# Designing a minibinder against a bacterial NERD domain-containing protein

The target is a NERD domain-containing protein from Bacteria.

Target sequence: MSELFKRDELKFKGRARQINSFLGLIRRRNITPTDIDGIIDYHGKAFIILEGKYGDAELPKGQKIALENLANAILESKRQVVVIIFRHHVHDINNDIIVSEQIVSDIYYKKKWETITAQKNVIEVIQMFENYCDMNNFKI

Starting binder sequence: MSERERRRAERKARRARELVREVRRPEDVERVAEELAKDPDIFITALFFLQDYDDEPRKLLAERLREIERAR

In silico complex, binder last:
């Protein structure tokens, strides 16, 4: 167990937590950076975009639009893409979040948001997407 | 994941595809939606398959599934 998680852990967790300001990066028309918690790239054939939220926090409108625009651009290039919104309850910001175990609340696929109320975690939804891709001769 | 678990997941994906294909007329929507609602894995997988279609019955099914989720 510990060796598996060690290979899957961020190598420099303290360095990642230092990214807390986009000072100087507000651009024309008040455009600001949006972050993404993770991307799974299936050799350029399909992409999973991961975004985590604490509890019931709303997905800010600007971030939602940015995720939609990115996913739609990937879709226009004839690739499969899904955005997975997961939610966690790890209040202490110094504690790690094991993304695979967190519950999915929403997905964005082919220009549609879908709310998921079943208690399915990130890895389960990823596997469902992978199975779907395999069945459509889009093997990943 | 065990081989048994993998085979079960694949069967559920095939079932999701089959159910989405069964919706040929608006009259099929409620029956298929009720069947999909019985198993969350099949339900979620069906959301992917539904976006392969643009015909009215399957769009109605997709909307019915959204209604079911909102009511939960």
């Amino acid at each position: 167990m510990s060796e598996l998680f060690k290979r899957d852990e961020l190598k420099f967790k303290g360095r990642a937590r230092q990214i807390n300001s986009f000072l100087g990066l507000i651009r024309r028309r008040n455009i600001t950076p949006t972050d993404i918690d993770g991307i799974i790239d299936y050799h350029g054939k399909a992409f999973i975009i991961l975004e985590g939220k604490y509890g019931d926090a709303e997905l800010p409108k600007g971030q939602k639009i940015a995720l939609e625009n990115l996913a739609n651009a990937i879709l226009e290039s004839k690739r499969q893409v899904v955005v997975i919104i997961f939610r966690h309850h790890v209040h202490d910001i110094n504690n790690d979040i094991i993304v695979s175990e967190q519950i999915v609340s929403d997905i964005y696929y082919k220009k549609k948001w879908e709310t998921i109320t079943a208690q399915k975690n990130v890895i389960e939804v990823i596997q469902m997407f992978e199975n779907y891709c395999d069945m459509n001769n889009f093997k990943i | 994941m065990s081989e048994r678990e993998r085979r079960r997941a694949e069967r559920k994906a095939r079932r999701a595809r089959e159910l989405v294909r069964e919706v040929r007329r608006p009259e099929d929507v409620e029956r298929v939606a009720e069947e999909l609602a019985k198993d969350p894995d099949i339900f979620i997988t069906a959301l992917f398959f539904l976006q392969d279609y643009d015909d009215e019955p399957r769009k109605l099914l997709a909307e019915r599934l959204r209604e079911i989720e909102r009511a939960r």

Every structure and every binding outcome described here was computed, not measured in a laboratory.

Trial 1. The first candidate carries F49->L. In the starting design, which is the current lead for now, F49 sits on the binder's helix 3 and lies against Y132 and M135 on a helix of the target. Leucine stays greasy but gives up the aromatic ring. The predicted outcome of F49->L is a large loss of binding to the target, so the current lead stays. The model settles on no trustworthy placement for L49, so its new contacts can't be read. A likely reason is that leucine fills the space beside Y132 and M135 less well than the flat, bulkier ring.

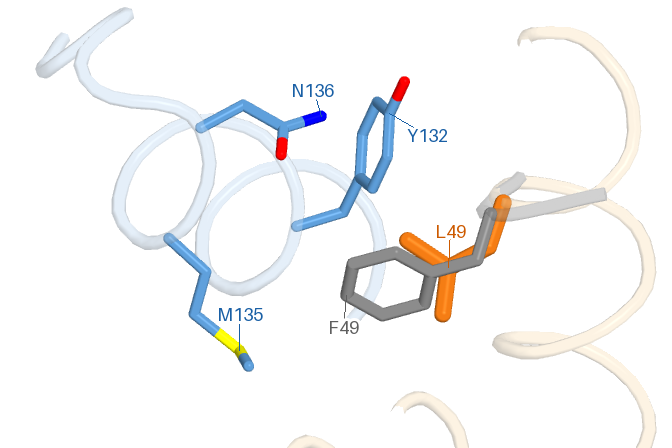
F49->L laid onto the earlier design's pose, with the old side chain gray, the new one orange, and target residues Y132, M135 and N136 blue. Each close-up shows one of several predicted models, with close polar atoms joined by dashes; a bond that most other predictions lack is treated as absent in the text.

Trial 2. This candidate combines F49->T + R66->Y. F49 again starts against the target's Y132 and M135. R66, on the binder's helix 4, forms a salt bridge with the target's E114 while sitting near K112, which shares its positive charge. Against the current lead, F49->T + R66->Y is predicted to leave the binder a much poorer binder, and neither replacement is kept. The new side chains have no reliable modelled position. Threonine is small and partly polar, and tyrosine can't form R66's salt bridge, so either change could plausibly hurt; the pair doesn't show which one does.

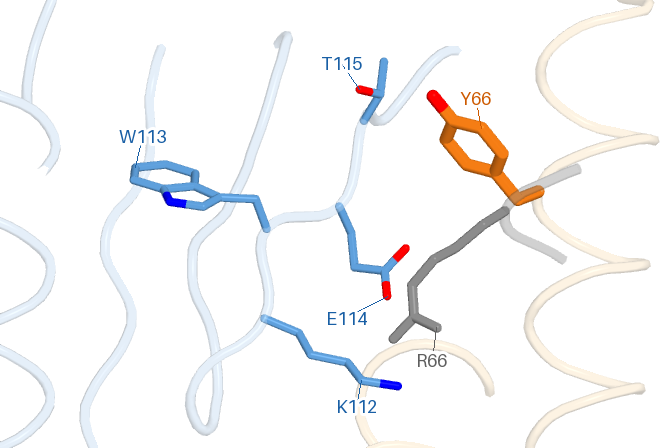
R66->Y, drawn with target residues K112, W113, E114 and T115.

Trial 3. The replacement is E10->R, on the binder's helix 1. E10 has no steady contact with the target, and the change swaps a negative charge for a positive one. For this binder, E10->R is predicted to help binding, and the candidate becomes the current lead, carrying R10 forward. In the model, R10 makes only a glancing contact with the target's N131. That is too little to explain the gain, so the reason stays open.

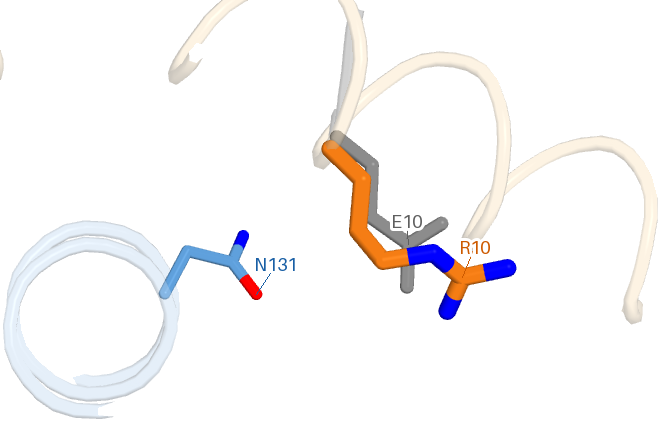
E10->R, drawn with target residue N131.

Trial 4. Here the replacement is E69->L, on the binder's helix 4. E69 lies against the target's T117 and hydrogen-bonds to both its side chain and its backbone. Leucine is similar in size but has no polar group. The predicted outcome of E69->L is a large loss of binding to the target, and the current lead keeps E69. No dependable pose emerges for L69. The likely cost is the hydrogen bonding, which a leucine side chain can't supply.

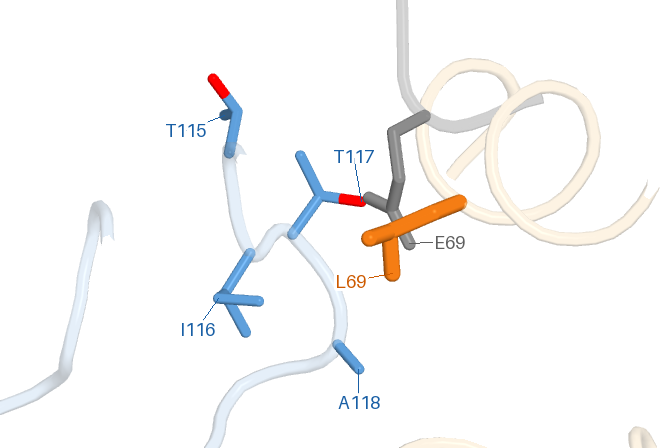
E69->L, drawn with target residues T115, I116, T117 and A118.

Trial 5. This candidate carries L47->K + F48->P, two neighbors on the binder's helix 3. L47 rests on the target's E114. F48 reaches much further, touching V82, I107, Y109, M128, F129 and Y132. Against the current lead, L47->K + F48->P is predicted to leave the binder a much poorer binder, and both are dropped. Neither new residue can be placed with confidence. Proline lacks the aromatic ring and tends to disrupt helices, which probably matters here, but the effect of K47 can't be separated from it.

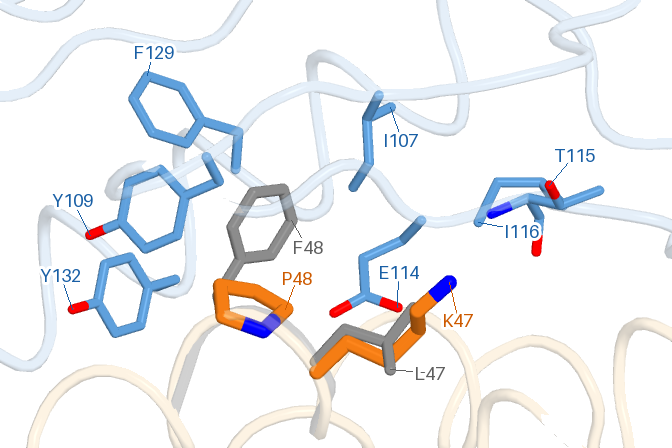
L47->K + F48->P laid onto the earlier design's pose, with target residues I107, Y109, E114, T115, I116, F129 and Y132.

Trial 6. F49->Y returns to the helix 3 position that meets the target's Y132 and M135. Tyrosine keeps the aromatic ring and adds a hydroxyl group. For this binder, F49->Y is predicted to hinder binding strongly, and the current lead keeps F49. The model gives no firm position for Y49. Since the ring itself is retained, the added polar group is the likely problem beside these target residues.

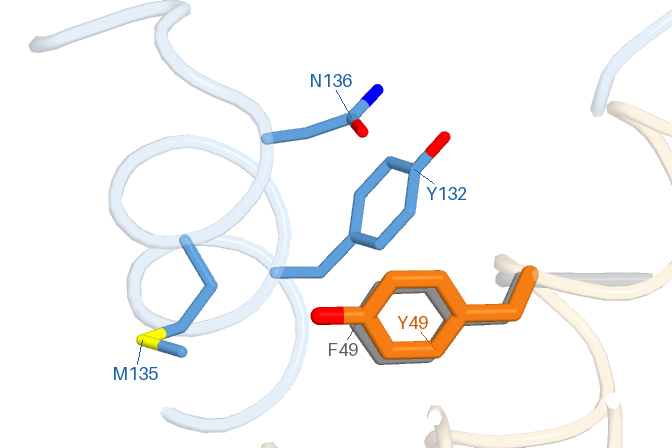
F49->Y, drawn with target residues Y132, M135 and N136.

Trial 7. E69->K reverses the charge at the helix 4 position whose glutamate hydrogen-bonds to the target's T117. The predicted outcome of E69->K is a large loss of binding to the target, so the replacement isn't carried forward. This time the new contacts are visible: K69 forms a salt bridge with the target's E114 and hydrogen-bonds to the backbone of T115. The contacts with T117 are gone, and the new salt bridge apparently doesn't make up for them.

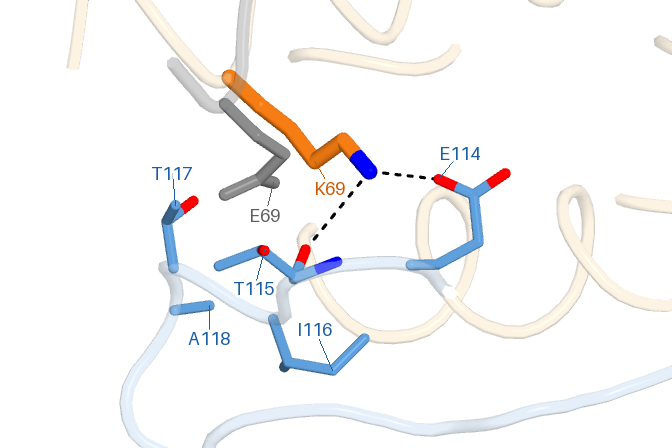
E69->K, drawn with target residues E114, T115, I116, T117 and A118.

Trial 8. E69->A trims the same glutamate to a small, nonpolar side chain, removing the group that hydrogen-bonds to the target's T117. Against the current lead, E69->A is predicted to leave the binder a poorer binder, though the loss is smaller than with leucine or lysine. E69 stays. A69 still reaches T117 through a hydrogen bond from its own backbone. The likely reason for the loss is that alanine's side chain can't replace the hydrogen bonds glutamate made.

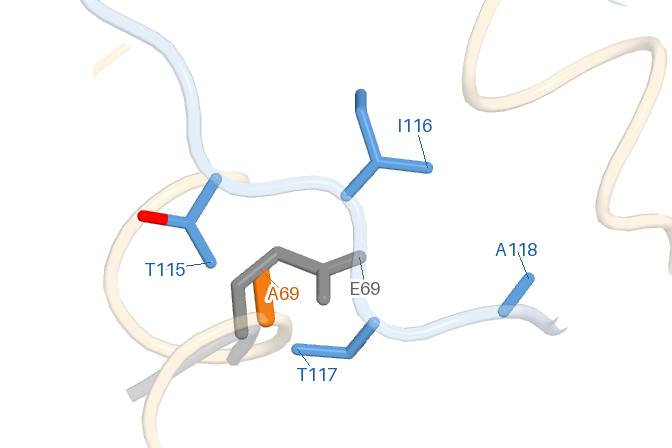
E69->A, drawn with target residues T115, I116, T117 and A118.

Trial 9. The replacement is Q51->L, on the binder's helix 3. Q51 lies against the target's Y109 and K110. Leucine is of similar size but nonpolar. For this binder, Q51->L is predicted to hinder binding strongly, and the current lead keeps Q51. L51 has no pose worth trusting. A greasy side chain is probably a poor match for a patch that includes a charged lysine.

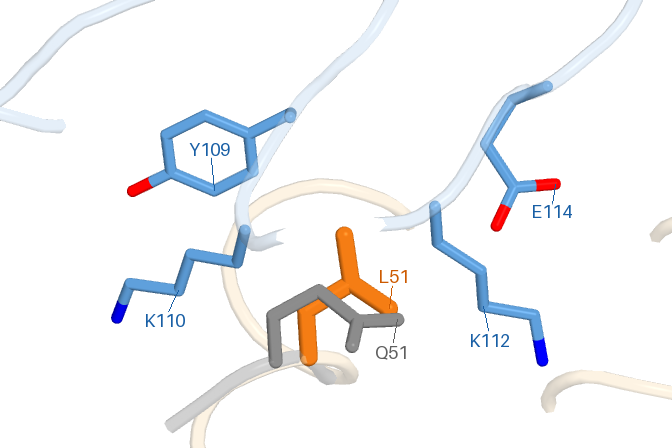
Q51->L, drawn with target residues Y109, K110, K112 and E114.

Trial 10. This candidate joins F49->L + E69->L, two replacements already seen singly. F49 covers the target's Y132 and M135, while E69 hydrogen-bonds to T117. The predicted outcome of F49->L + E69->L is a large loss of binding to the target, and the current lead is unchanged. Neither leucine is placed reliably. The result fits the earlier trials: one leucine lacks the ring, the other lacks the hydrogen-bonding group, and neither appears to compensate for the other.

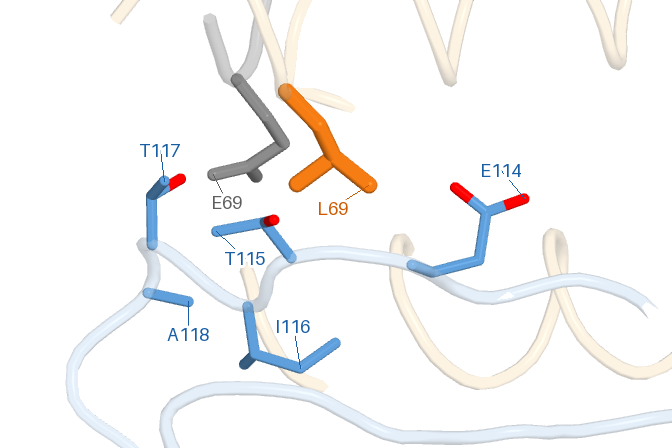
E69->L from the paired candidate, drawn with target residues E114, T115, I116, T117 and A118.

Trial 11. This candidate carries T45->D + L47->V, both on the binder's helix 3. T45 only grazes the target's M128, and L47 rests on E114. Against the current lead, T45->D + L47->V is predicted to leave the binder a much poorer binder, and neither is kept. D45 and V47 touch the same target residues as before. Elsewhere, the binder's F48 loses its contact with V82, and R66 shifts its packing from E114 to K112. Valine's smaller size may loosen the fit, but the two replacements aren't separated.

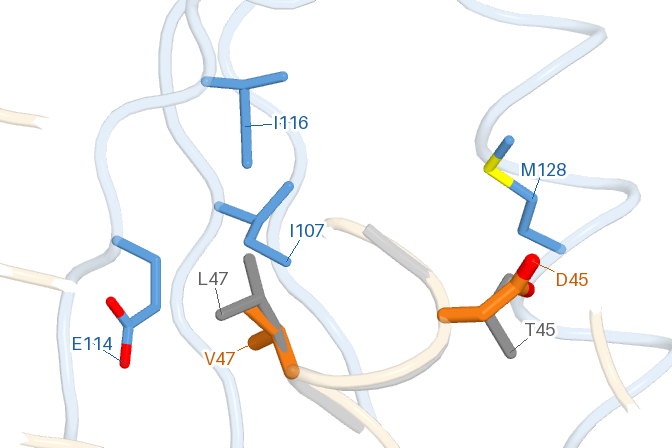
T45->D + L47->V, drawn with target residues I107, E114, I116 and M128.

Trial 12. Here the pair is R17->F + Q51->D. R17, on the binder's helix 1, lies along the target's M135, and Q51 meets Y109 and K110. One replacement trades a positive charge for an aromatic ring; the other adds a negative charge near a target lysine. For this binder, R17->F + Q51->D is predicted to hinder binding strongly, and both are set aside. Neither has a settled position in the model. Opposite charges near K110 might have been expected to help, so the contacts leave this loss unexplained.

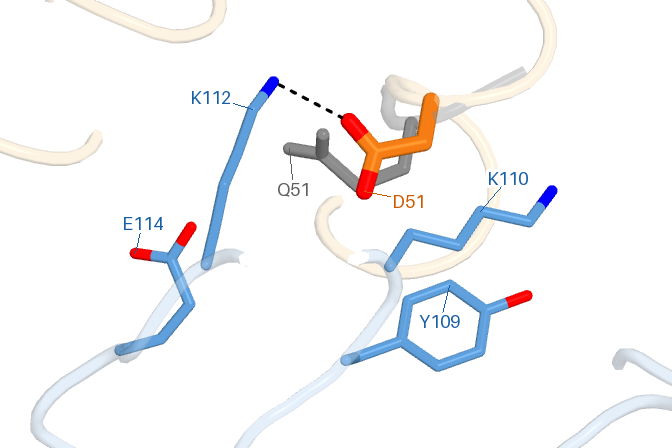
Q51->D, drawn with target residues Y109, K110, K112 and E114.

Trial 13. F49->I places a branched, nonpolar side chain where the phenylalanine covers the target's Y132 and M135. The predicted outcome of F49->I is a large loss of binding to the target, so F49 remains in the current lead. I49 can't be positioned with confidence. Isoleucine is as greasy as the site seems to allow but has no ring, which again points to the aromatic group as the likely need.

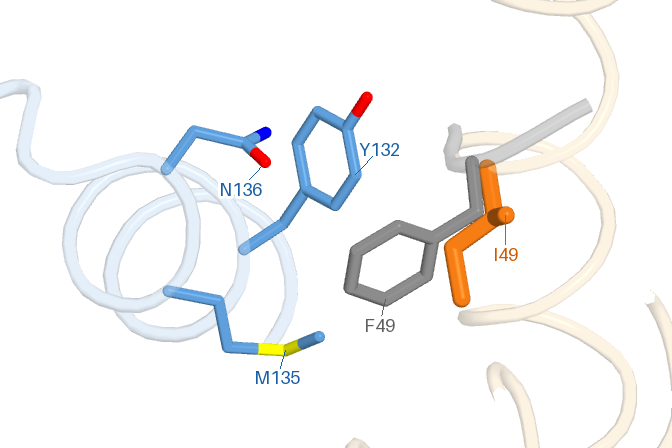
F49->I, drawn with target residues Y132, M135 and N136.

Trial 14. This candidate combines R10->L + F49->Y. R10, gained earlier on helix 1, only brushes the target's N131; F49 lies against Y132 and M135. Against the current lead, R10->L + F49->Y is predicted to leave the binder a much poorer binder, and R10 and F49 both stay. No reliable pose is available for either new residue. Tyrosine's extra polar group was costly on its own and may be enough to account for this, so the effect of L10 remains unknown.

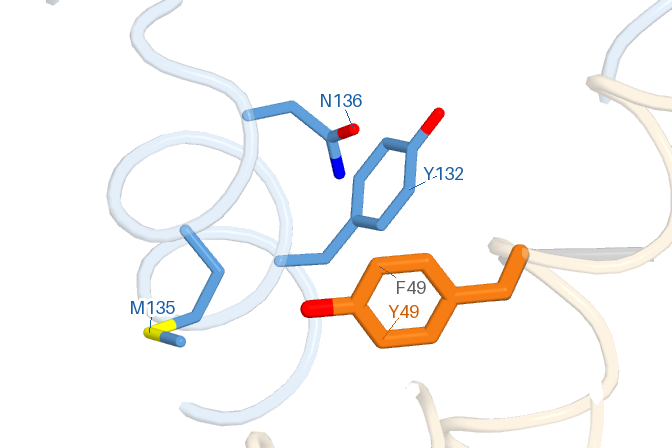
F49->Y from the paired candidate, drawn with target residues Y132, M135 and N136.

Trial 15. The pair is D52->A + E69->Q. D52, on the binder's helix 3, forms a salt bridge with the target's K110 and both hydrogen-bonds to and packs against Y132. E69 hydrogen-bonds to T117. For this binder, D52->A + E69->Q is predicted to hinder binding strongly, and neither is carried forward. The new residues have no dependable placement. Alanine has no charge with which to hold K110, a likely part of the loss, though this pair can't divide the blame.

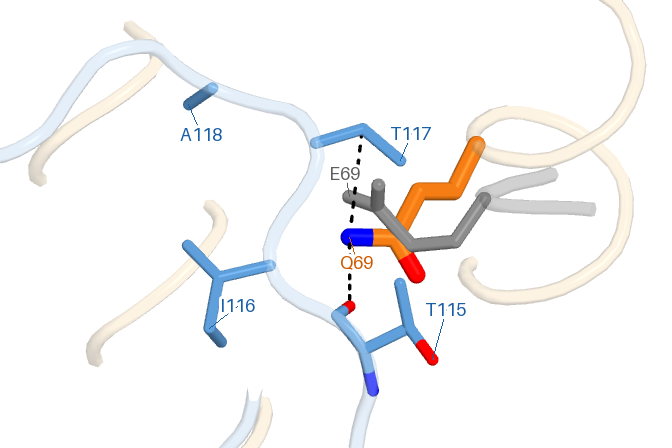
E69->Q from the paired candidate, drawn with target residues T115, I116, T117 and A118.

Trial 16. This candidate carries E3->R + Q51->K. E3, on helix 1, has no steady contact with the target, while Q51 meets Y109 and K110. The predicted outcome of E3->R + Q51->K is a gain in binding to the target, and the candidate becomes the current lead with both replacements. R3 still has no steady contact. K51 keeps Y109 and K110 and adds K112, which the binder's R66 now packs against too. Lysine's longer side chain may explain the wider contact; its charge, matching that of the target's lysines, doesn't. The gain can't be assigned to either replacement.

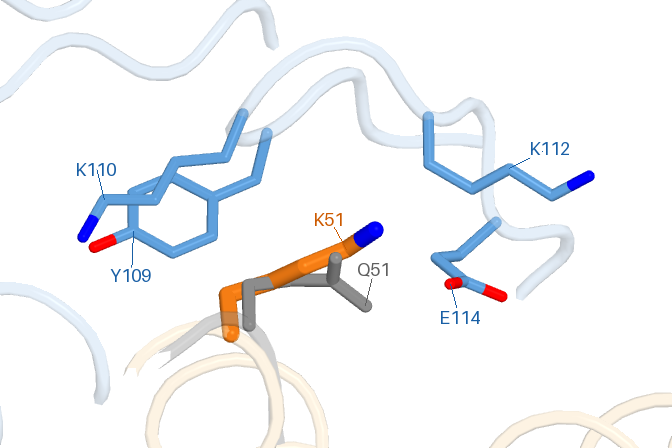
Q51->K, drawn with target residues Y109, K110, K112 and E114.

Trial 17. The replacement is A9->L, on the binder's helix 1. A9 just grazes the target's N131, and leucine offers a larger nonpolar side chain. Against the current lead, A9->L is predicted to leave the binder a better binder, so L9 joins the current lead. L9 lies against the target's Q127. Nearby, the binder's M1 now touches E124 and R6 touches Q127. The likely reason is size: leucine covers more of the target than alanine can.

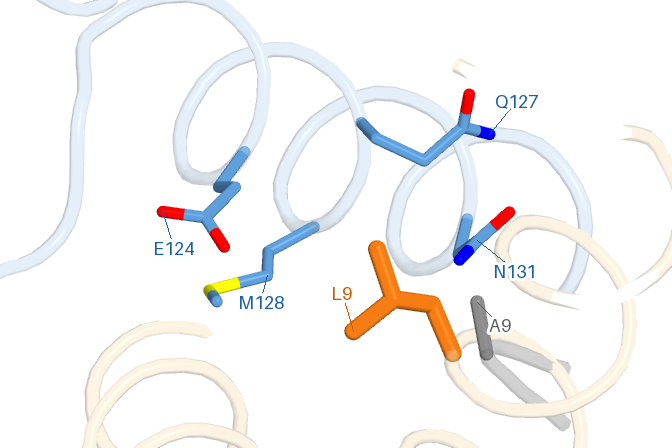
A9->L, drawn with target residues E124, Q127, M128 and N131.

Trial 18. This candidate carries R17->H + E69->Q. R17 lies along the target's M135. E69 now packs against T115, I116 and T117, and hydrogen-bonds to T117's side chain and backbone. For this binder, R17->H + E69->Q is predicted to hinder binding strongly, and the current lead stays. H17 still touches M135, and Q69 hydrogen-bonds to the backbones of T115 and T117. However, the binder's M1, R6 and F48 lose their contacts with E124, Q127 and M128 respectively. Glutamine's missing negative charge may contribute, but the pair hides each share.

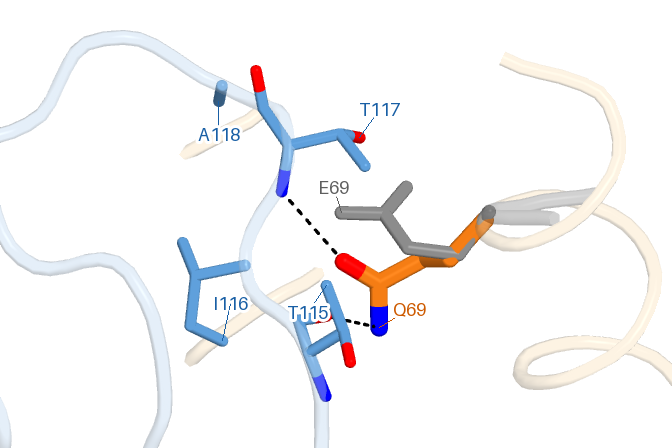
E69->Q from the paired candidate, drawn with target residues T115, I116, T117 and A118.

Trial 19. E69->Q is now tried alone, against the same glutamate contacts with T115, I116 and T117. The predicted outcome of E69->Q is a loss of binding to the target, plain but not large, and E69 is kept. Q69 hydrogen-bonds to the backbones of T115 and T117 and to T117's side chain, yet the packing is gone, as are the M1 and R6 contacts with E124 and Q127. With hydrogen bonding retained, the lost negative charge is a possible reason, though the contacts don't settle it.

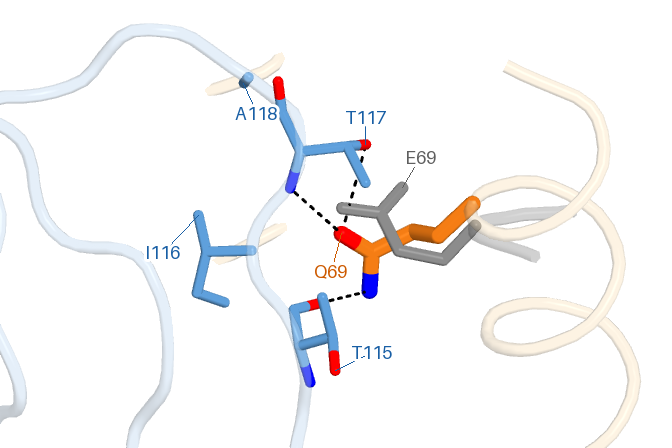
E69->Q alone, drawn with target residues T115, I116, T117 and A118.

The overall best is the candidate from trial 17, which carries E10->R, E3->R, Q51->K and A9->L, and is predicted to bind far better than the starting design.

Final binder sequence: MSRRERRRLRRKARRARELVREVRRPEDVERVAEELAKDPDIFITALFFLKDYDDEPRKLLAERLREIERAR

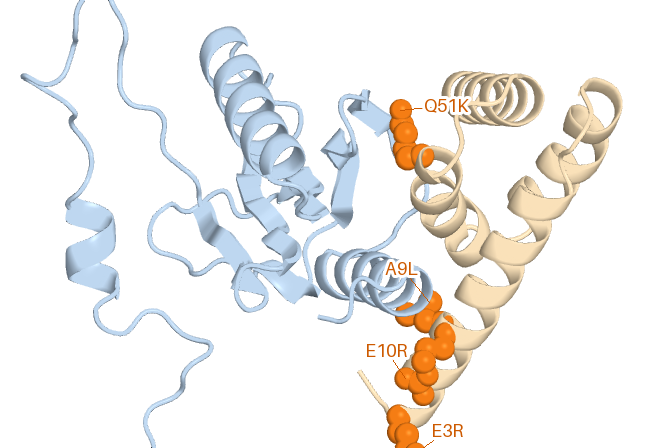
The whole final complex, with the target pale blue, the binder pale orange, and side chains that differ from the start shown as orange spheres.

## What this target wants from a binder

The predictions favor a binder whose helix 3 carries most of the interface. Position 49 is the clearest case: it wants phenylalanine against the target's Y132 and M135. Leucine, isoleucine and tyrosine each cost a great deal alone, so avoid both losing the ring and adding a hydroxyl. F48 has the broadest nonpolar contact, and keeping it is sensible, although it was only tested as proline alongside another replacement. L47 and D52 also look worth keeping, one as a nonpolar contact at E114, the other as a negative charge for K110, but both were changed only in pairs.

Position 69 wants glutamate beside T117. Alanine and glutamine are predicted to weaken binding, and leucine and lysine to weaken it more. At position 51, avoid leucine; lysine appears in a better candidate, though E3->R came with it.

On helix 1, the predictions favor a larger nonpolar side chain at position 9, facing Q127, and arginine at position 10, for reasons the contacts don't reveal. R17 beside M135 is best left alone, since both candidates that changed it fared much worse, though never by that change alone. The same caution applies to R66 and its salt bridge with E114.